# Variants of a nanobody against a DUF3022 domain-containing protein

The starting design is a 123-residue nanobody that lays its CDR3 loop along a strand of its target, a DUF3022 domain-containing protein, while CDR1, CDR2 and part of the framework rest against the target's helices. All structures and binding outcomes here are computer predictions, not measurements.

Target sequence: MDDYQYDCASAEFGELARVICDLFPEQTRFAERADEAGRLLSVHWLAMRFGATPRKTTLDVRFTSAALRRYLALKPMQRARSHAVLRAYVEATLGSLEERHAAGETVPRETTLELGDEFA

Starting nanobody: EVQLLESGGGEVQPGGSLRLSCAASGFTSSVNIMSWYRQAPGKQREWVSVIFNSGSTDYAESVKGRFTISRDNAKNTLYLQMSSLRAEDTAVYYCAKLGLRVSGDGAVFRLYWGQGTLVTVKP

Computed backbone of the complex, before any changes:
Amino acid sequence: MDDYQYDCASAEFGELARVICDLFPEQTRFAERADEAGRLLSVHWLAMRFGATPRKTTLDVRFTSAALRRYLALKPMQRARSHAVLRAYVEATLGSLEERHAAGETVPRETTLELGDEFA
Amino acid sequence: EVQLLESGGGEVQPGGSLRLSCAASGFTSSVNIMSWYRQAPGKQREWVSVIFNSGSTDYAESVKGRFTISRDNAKNTLYLQMSSLRAEDTAVYYCAKLGLRVSGDGAVFRLYWGQGTLVTVKP
């Protein structure tokens, strides 16, 4: 598995990473991975909002194989809804983590966001 | 434990109206992204409509102008007002909600599904 660092403006970003990359700090690392459950987009950043000390935080966006296959079969002009769903889900995830922090609750270091039929 | 319970399905004539409801319980996150899906006999489940945290909505082209999604946050209930119903709207309609489950130092966000409610539009 290739794990490499790039910024949000990088031409090496996948289409899906570009949909969400502006929701994260400038030094965020994006990587594509495959495992037994399917493919995922891993996002790694330092979470300044979760305390005084920066903390390594991971969001794994996991696509079911069927949903990713359907998405890749769409023409680019047909992908707008999938992009809107992905972005809205990531925004909600990040907002929920911030809310937990503000409430004094333990904020998880690793979060998985699963996307299936709602994505494509 | 999370639950989504749909109701309001039934038989209706073409051109008729129905209102579907979905009661959500047991969700611990303030995230409130909810959706309607449907599955006609012999077809894949398809997206119908979504309401996002912001309250903004979107619809499949096939139902735009005829269906209205709405949400009552005080009752944790999602609605689908269906009007100008057609035979091709016949399907099992599913409610879905994005939910958070935290375990140890990890968390999972995923879509949770109801059991479905049948809508039949007579030919």

Residues are numbered sequentially along each chain, not by an antibody scheme. Binder Asp105, Ala107 and Phe109 form backbone hydrogen bonds with the target between Arg109 and Glu114. Binder Val31, Ile33, Phe52 and Leu98 cover a helical patch of target Ala88, Tyr89 and Ala92, while framework Tyr37 and Trp47 reach target Glu118 and Arg81, respectively.

Each design makes one edit to the running best, which is initially this nanobody.

## Methionine in place of Phe52

In CDR2, Phe52 rests against target Ala88. Methionine here is predicted to leave binding about where it was. It touches the same alanine, suggesting that a flexible hydrophobic chain can stand in for the ring. Phe52 stays.

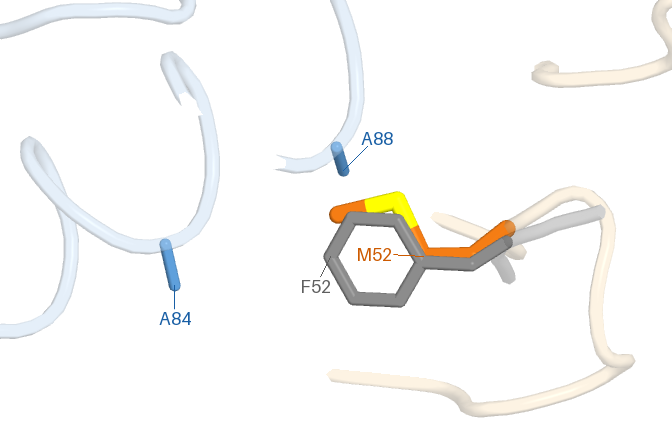
Methionine (orange) in place of binder Phe52 (gray), with target Ala84 and Ala88 (blue). Throughout, dashed lines are the polar contacts of just the one model drawn; some don't hold up in repeat predictions, and the text doesn't count them.

## Histidine in place of Arg110

Arg110 in CDR3 lies against target Glu114 and forms a salt bridge with it. Versus the running best, the histidine design is predicted to bind about equally well. Histidine keeps the packing without the bridge, so the charge pair probably contributes little. The edit is set aside.

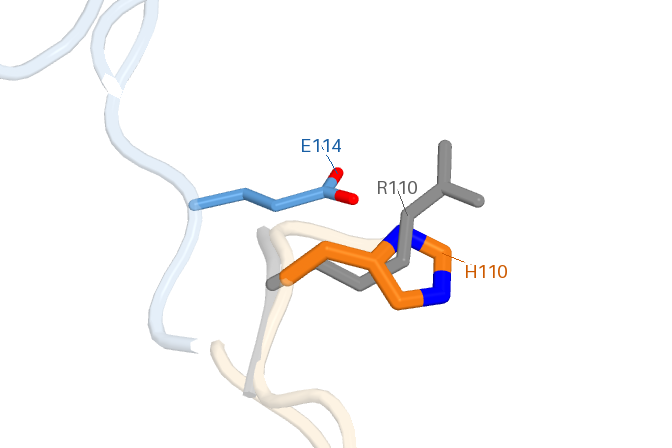
Histidine in place of binder Arg110, with target Glu114.

## Lysine in place of Phe109

The ring of CDR3's Phe109 sits between helix and strand, touching target Thr93, Ser96 and Leu113. With lysine, the computed change in binding is a large decrease.

The nanobody shifts: lysine reaches target Tyr89 and forms a salt bridge with target Glu118, while this position loses its backbone pairing with target Thr112 and Glu114. A charged group probably cannot settle in the ring's largely nonpolar site, and the new bridge does not compensate. Phe109 stays.

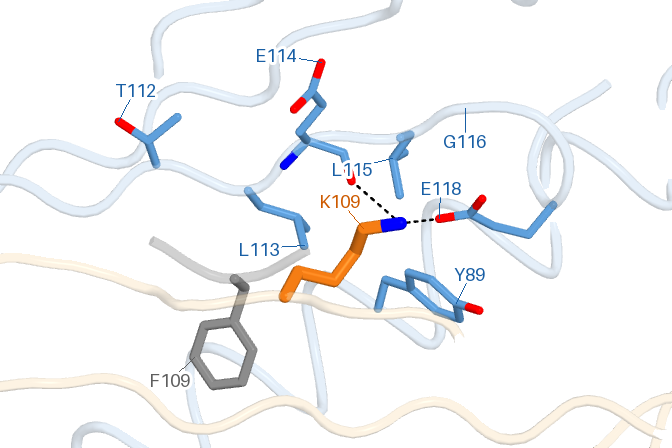
Lysine in place of binder Phe109, with target residues including Tyr89, Leu113, Glu114 and Glu118.

## Valine in place of Ala107

Ala107 in CDR3 touches target Pro108 and Thr111 and pairs its backbone with target Glu110 and Thr112. My read on valine: probably no real difference in predicted affinity. All of these contacts persist, so the site seems to accept a larger side chain without rewarding it. Ala107 is retained.

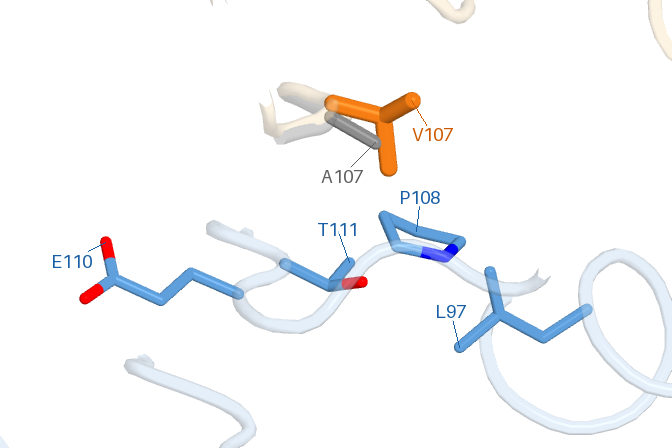
Valine in place of binder Ala107, with target Leu97, Pro108, Glu110 and Thr111.

## Tyrosine in place of Leu100

Leu100 in CDR3 only grazes target Ser96 and Arg100. Carrying tyrosine, the modelled complex appears about as stable as the running best. Tyrosine hydrogen-bonds to target Arg100, but binder Val102 loses contact with that arginine and binder Asp105 loses its backbone pairing with target Arg109. Gains and losses may cancel, and Leu100 stays.

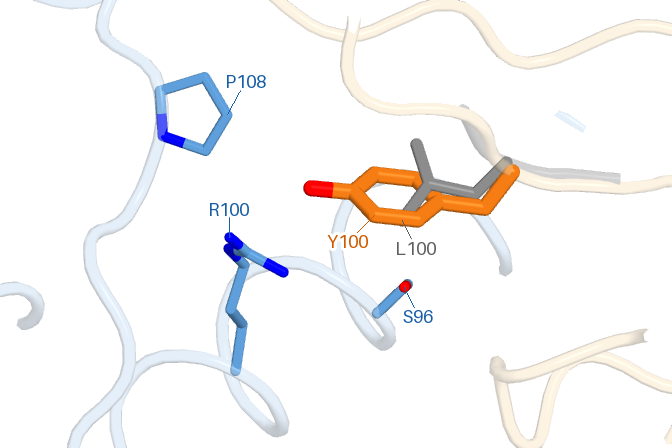
Tyrosine in place of binder Leu100, with target Ser96, Arg100 and Pro108.

## Serine in place of Gly106

Gly106 lies between CDR3 residues that pair with the target's backbone, and itself just brushes target Pro108 and Glu110. If serine is introduced, the predicted verdict for binding is improvement.

Serine touches those residues just as lightly, so contacts do not explain the gain. One possibility is that replacing flexible glycine helps the loop hold its pairing shape. This design becomes the running best.

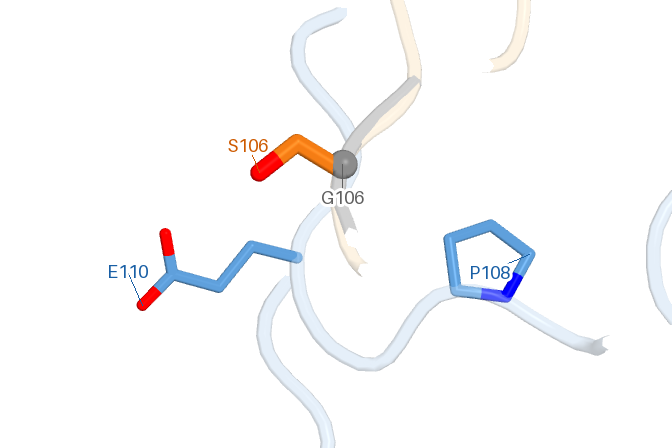
Serine in place of binder Gly106, with target Pro108 and Glu110.

## Proline in place of Gly104

Gly104, also in CDR3, makes only glancing contact with target Thr106. Proline here is worth a look, because it is predicted to impair binding. Its contact is equally faint, which leaves the loss unexplained. Proline's ring restricts the backbone and removes its amide hydrogen, and may exclude a shape this loop needs. Gly104 stays.

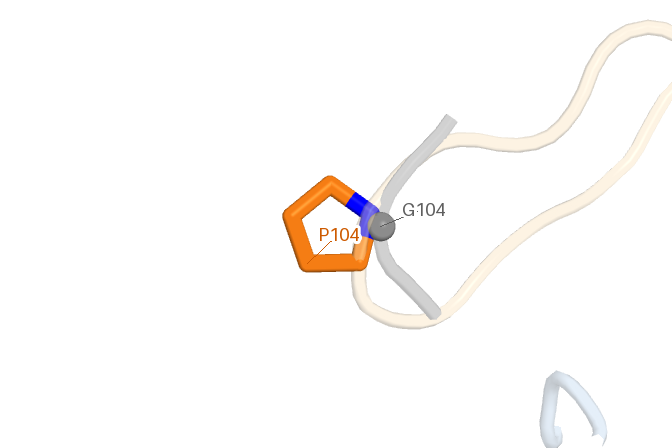
Proline in place of binder Gly104, with no target residue near enough to be drawn.

## Valine in place of Phe109

Binder Phe109 still lies against target Thr93, Ser96 and Leu113. Versus the running best, the valine design is predicted to bind better.

Valine keeps the backbone pairing and the contacts with target Thr93 and Leu113. It no longer reaches target Ser96, which also loses its hydrogen bond to binder Ser29. Added contact therefore cannot account for the gain. Valine branches at its beta carbon, a shape that favors extended strands, and it may fit here more easily than a bulky ring. Val109 is carried forward with Ser106.

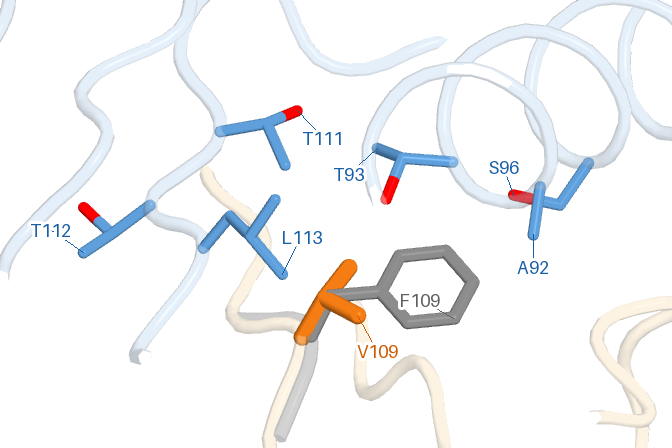
Valine in place of binder Phe109, with target residues including Thr93, Ser96 and Leu113.

## Methionine in place of Ser106

Binder Ser106 sits at the fringe of target Pro108 and Glu110. For methionine, the computed change in binding is essentially none. The longer chain hardly engages them either. That such different residues perform alike fits the idea that the earlier gain comes from replacing glycine. Ser106 stays.

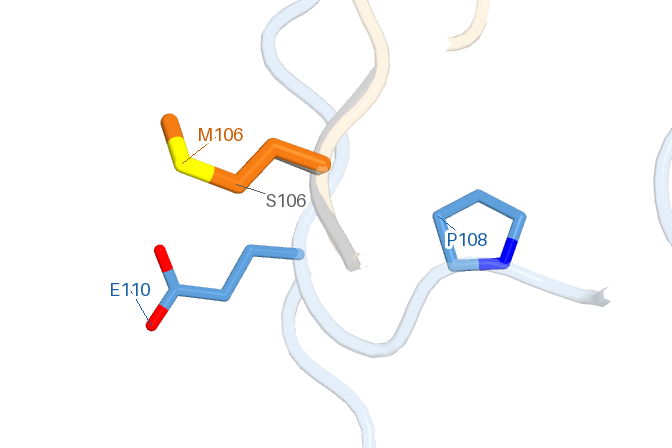
Methionine in place of binder Ser106, with target Pro108 and Glu110.

## Tyrosine in place of Val108

Val108, in the paired stretch of CDR3, leans on target Glu114. I read tyrosine as probably making no real difference to predicted affinity. It adds packing with target Thr112 and a hydrogen bond to target Glu114, but binder Val109 and Arg110 lose some packing, which may offset this. The edit is not kept.

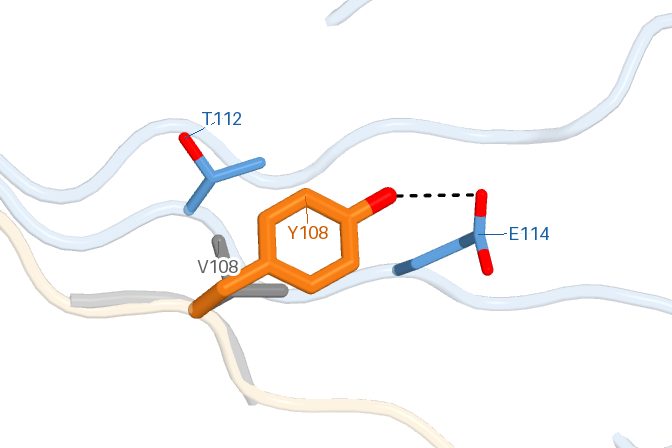
Tyrosine in place of binder Val108, with target Thr112 and Glu114.

## Leucine in place of Val31

In CDR1, Val31 meets the helix at target Ala92. With leucine, the modelled complex looks about as stable as the running best. Leucine also reaches target Ser96, while binder Val109 loses touch with target Thr93, perhaps an even trade. Val31 remains.

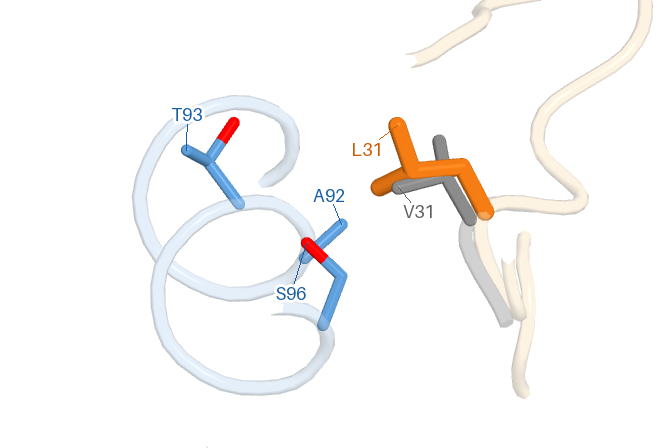
Leucine in place of binder Val31, with target Ala92, Thr93 and Ser96.

## Lysine in place of Arg110

Binder Arg110 has both packing and a salt bridge with target Glu114. If lysine is introduced, the expected verdict for binding is no appreciable change. Despite its positive charge, lysine keeps only the packing, as histidine does, again suggesting that the bridge is dispensable. Arg110 stays.

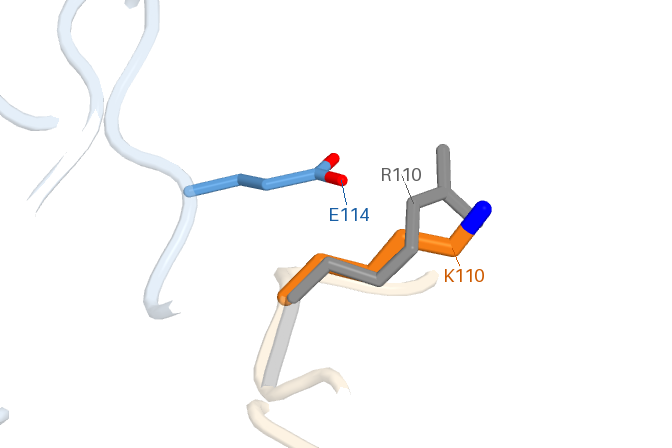
Lysine in place of binder Arg110, with target Glu114.

## Histidine in place of Leu111

Near the end of CDR3, Leu111 rests against target Glu118. Histidine here deserves a look, because it is predicted to improve binding.

Histidine packs against target Tyr89 and hydrogen-bonds to it. The surroundings also adjust: binder Trp47 and Val50 now meet target Glu118, while binder Tyr37 gives up packing there and bonds to the backbone of target Asp117. Binder Ile33 and Val108 lose some contact. A polar ring plausibly suits this spot between a tyrosine and an acidic residue better than leucine does, though the gain may also reflect the wider rearrangement. His111 joins the running best.

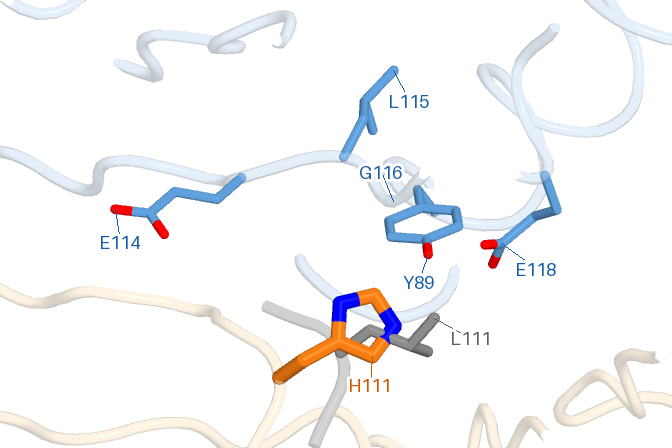
Histidine in place of binder Leu111, with target residues including Tyr89, Glu114 and Glu118.

## Aspartate in place of Val102

Val102 in CDR3 lies against target Arg100. The computed change in binding for aspartate is negligible. A salt bridge to that arginine replaces the packing, and may only repay the cost of drawing both charges away from water. Val102 is retained.

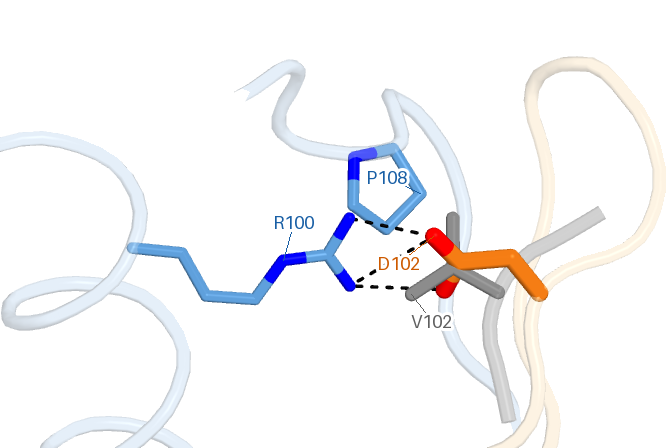
Aspartate in place of binder Val102, with target Arg100 and Pro108.

## Isoleucine in place of Val109

In the running best, binder Val109 touches target Leu113 and pairs with the backbone of target Thr112 and Glu114. Carrying isoleucine, the modelled complex appears about equally stable. Isoleucine preserves these contacts and adds target Thr93 and Thr111. Both residues are hydrophobic and beta-branched, which probably matters more than the extra reach. Val109 stays.

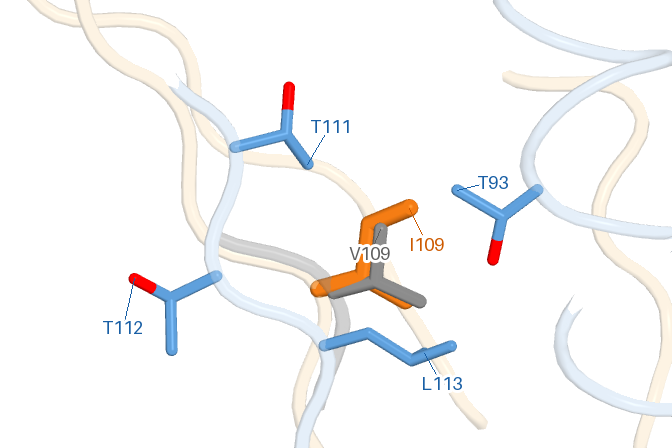
Isoleucine in place of binder Val109, with target Thr93, Thr111, Thr112 and Leu113.

## Glutamate in place of Asp58

Asp58 in CDR2 now lies against target Arg81 and forms a salt bridge with it. If glutamate takes its place, binding is predicted to stay about level. The packing survives but the bridge goes, perhaps balanced by a new hydrogen bond between binder Ser35 and target Glu118. The edit is set aside.

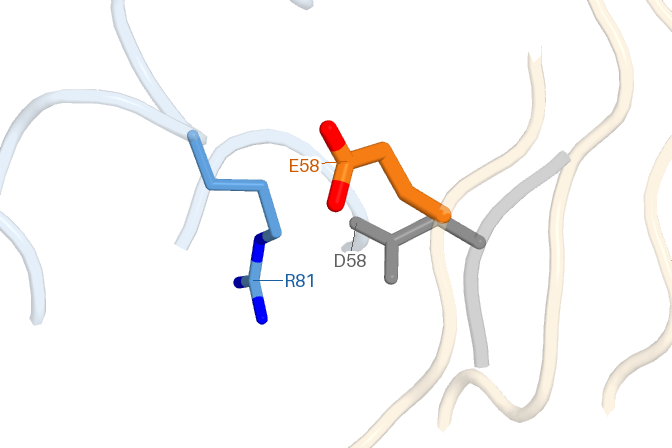
Glutamate in place of binder Asp58, with target Arg81.

## Leucine in place of Ile33

Ile33 in CDR1 sits against target Tyr89. Leucine here is not expected to move binding appreciably. It keeps that contact, suggesting that either hydrophobic shape serves. Binder Ser35 and His111 gain hydrogen bonds to target Glu118 without evident benefit. Ile33 stays.

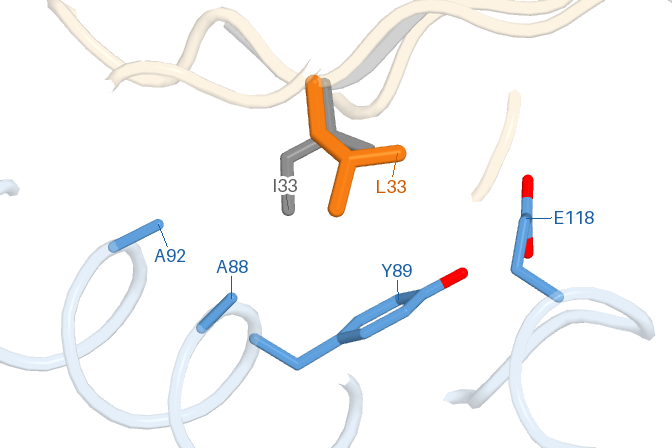
Leucine in place of binder Ile33, with target Ala88, Tyr89, Ala92 and Glu118.

## The resulting design

The best design overall has serine in place of Gly106, valine in place of Phe109 and histidine in place of Leu111. It is predicted to bind far better than the start, and its interface is modelled with confidence.

Final sequence: EVQLLESGGGEVQPGGSLRLSCAASGFTSSVNIMSWYRQAPGKQREWVSVIFNSGSTDYAESVKGRFTISRDNAKNTLYLQMSSLRAEDTAVYYCAKLGLRVSGDSAVVRHYWGQGTLVTVKP

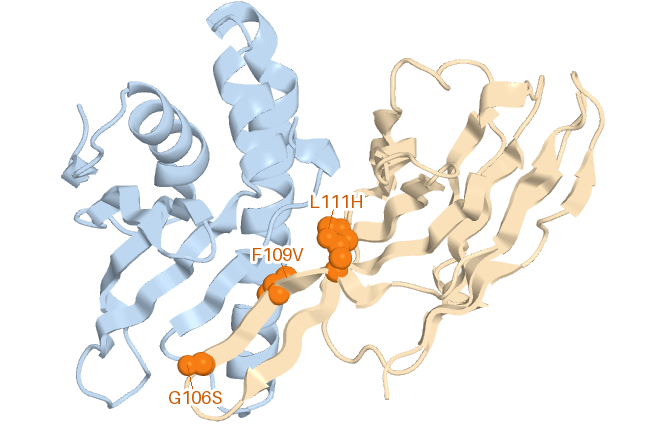
The whole final complex, with the target pale blue, the binder pale orange and the side chains of binder Ser106, Val109 and His111 as orange spheres.

## What this target wants from a binder

The predictions favor a CDR3 whose positions 105, 107 and 109 pair with the target's backbone from Arg109 to Glu114. Alongside it, hydrophobic binder residues at 31, 33, 52 and 98 cover the helix around target Tyr89, with similar side chains tolerated where tried.

At binder position 109 they favor valine or isoleucine against target Leu113. At binder 106, serine or methionine is preferable to glycine, and at binder 111, histidine that can hydrogen-bond to target Tyr89 is preferable to leucine. Salt bridges from binder positions 58, 102 and 110 appear optional, and larger side chains at 31, 100, 107 and 108 bring no clear predicted gain.

The edits to avoid are proline in place of binder Gly104 and, above all, lysine at binder 109, where a charge probably disrupts the pairing with the target's strand.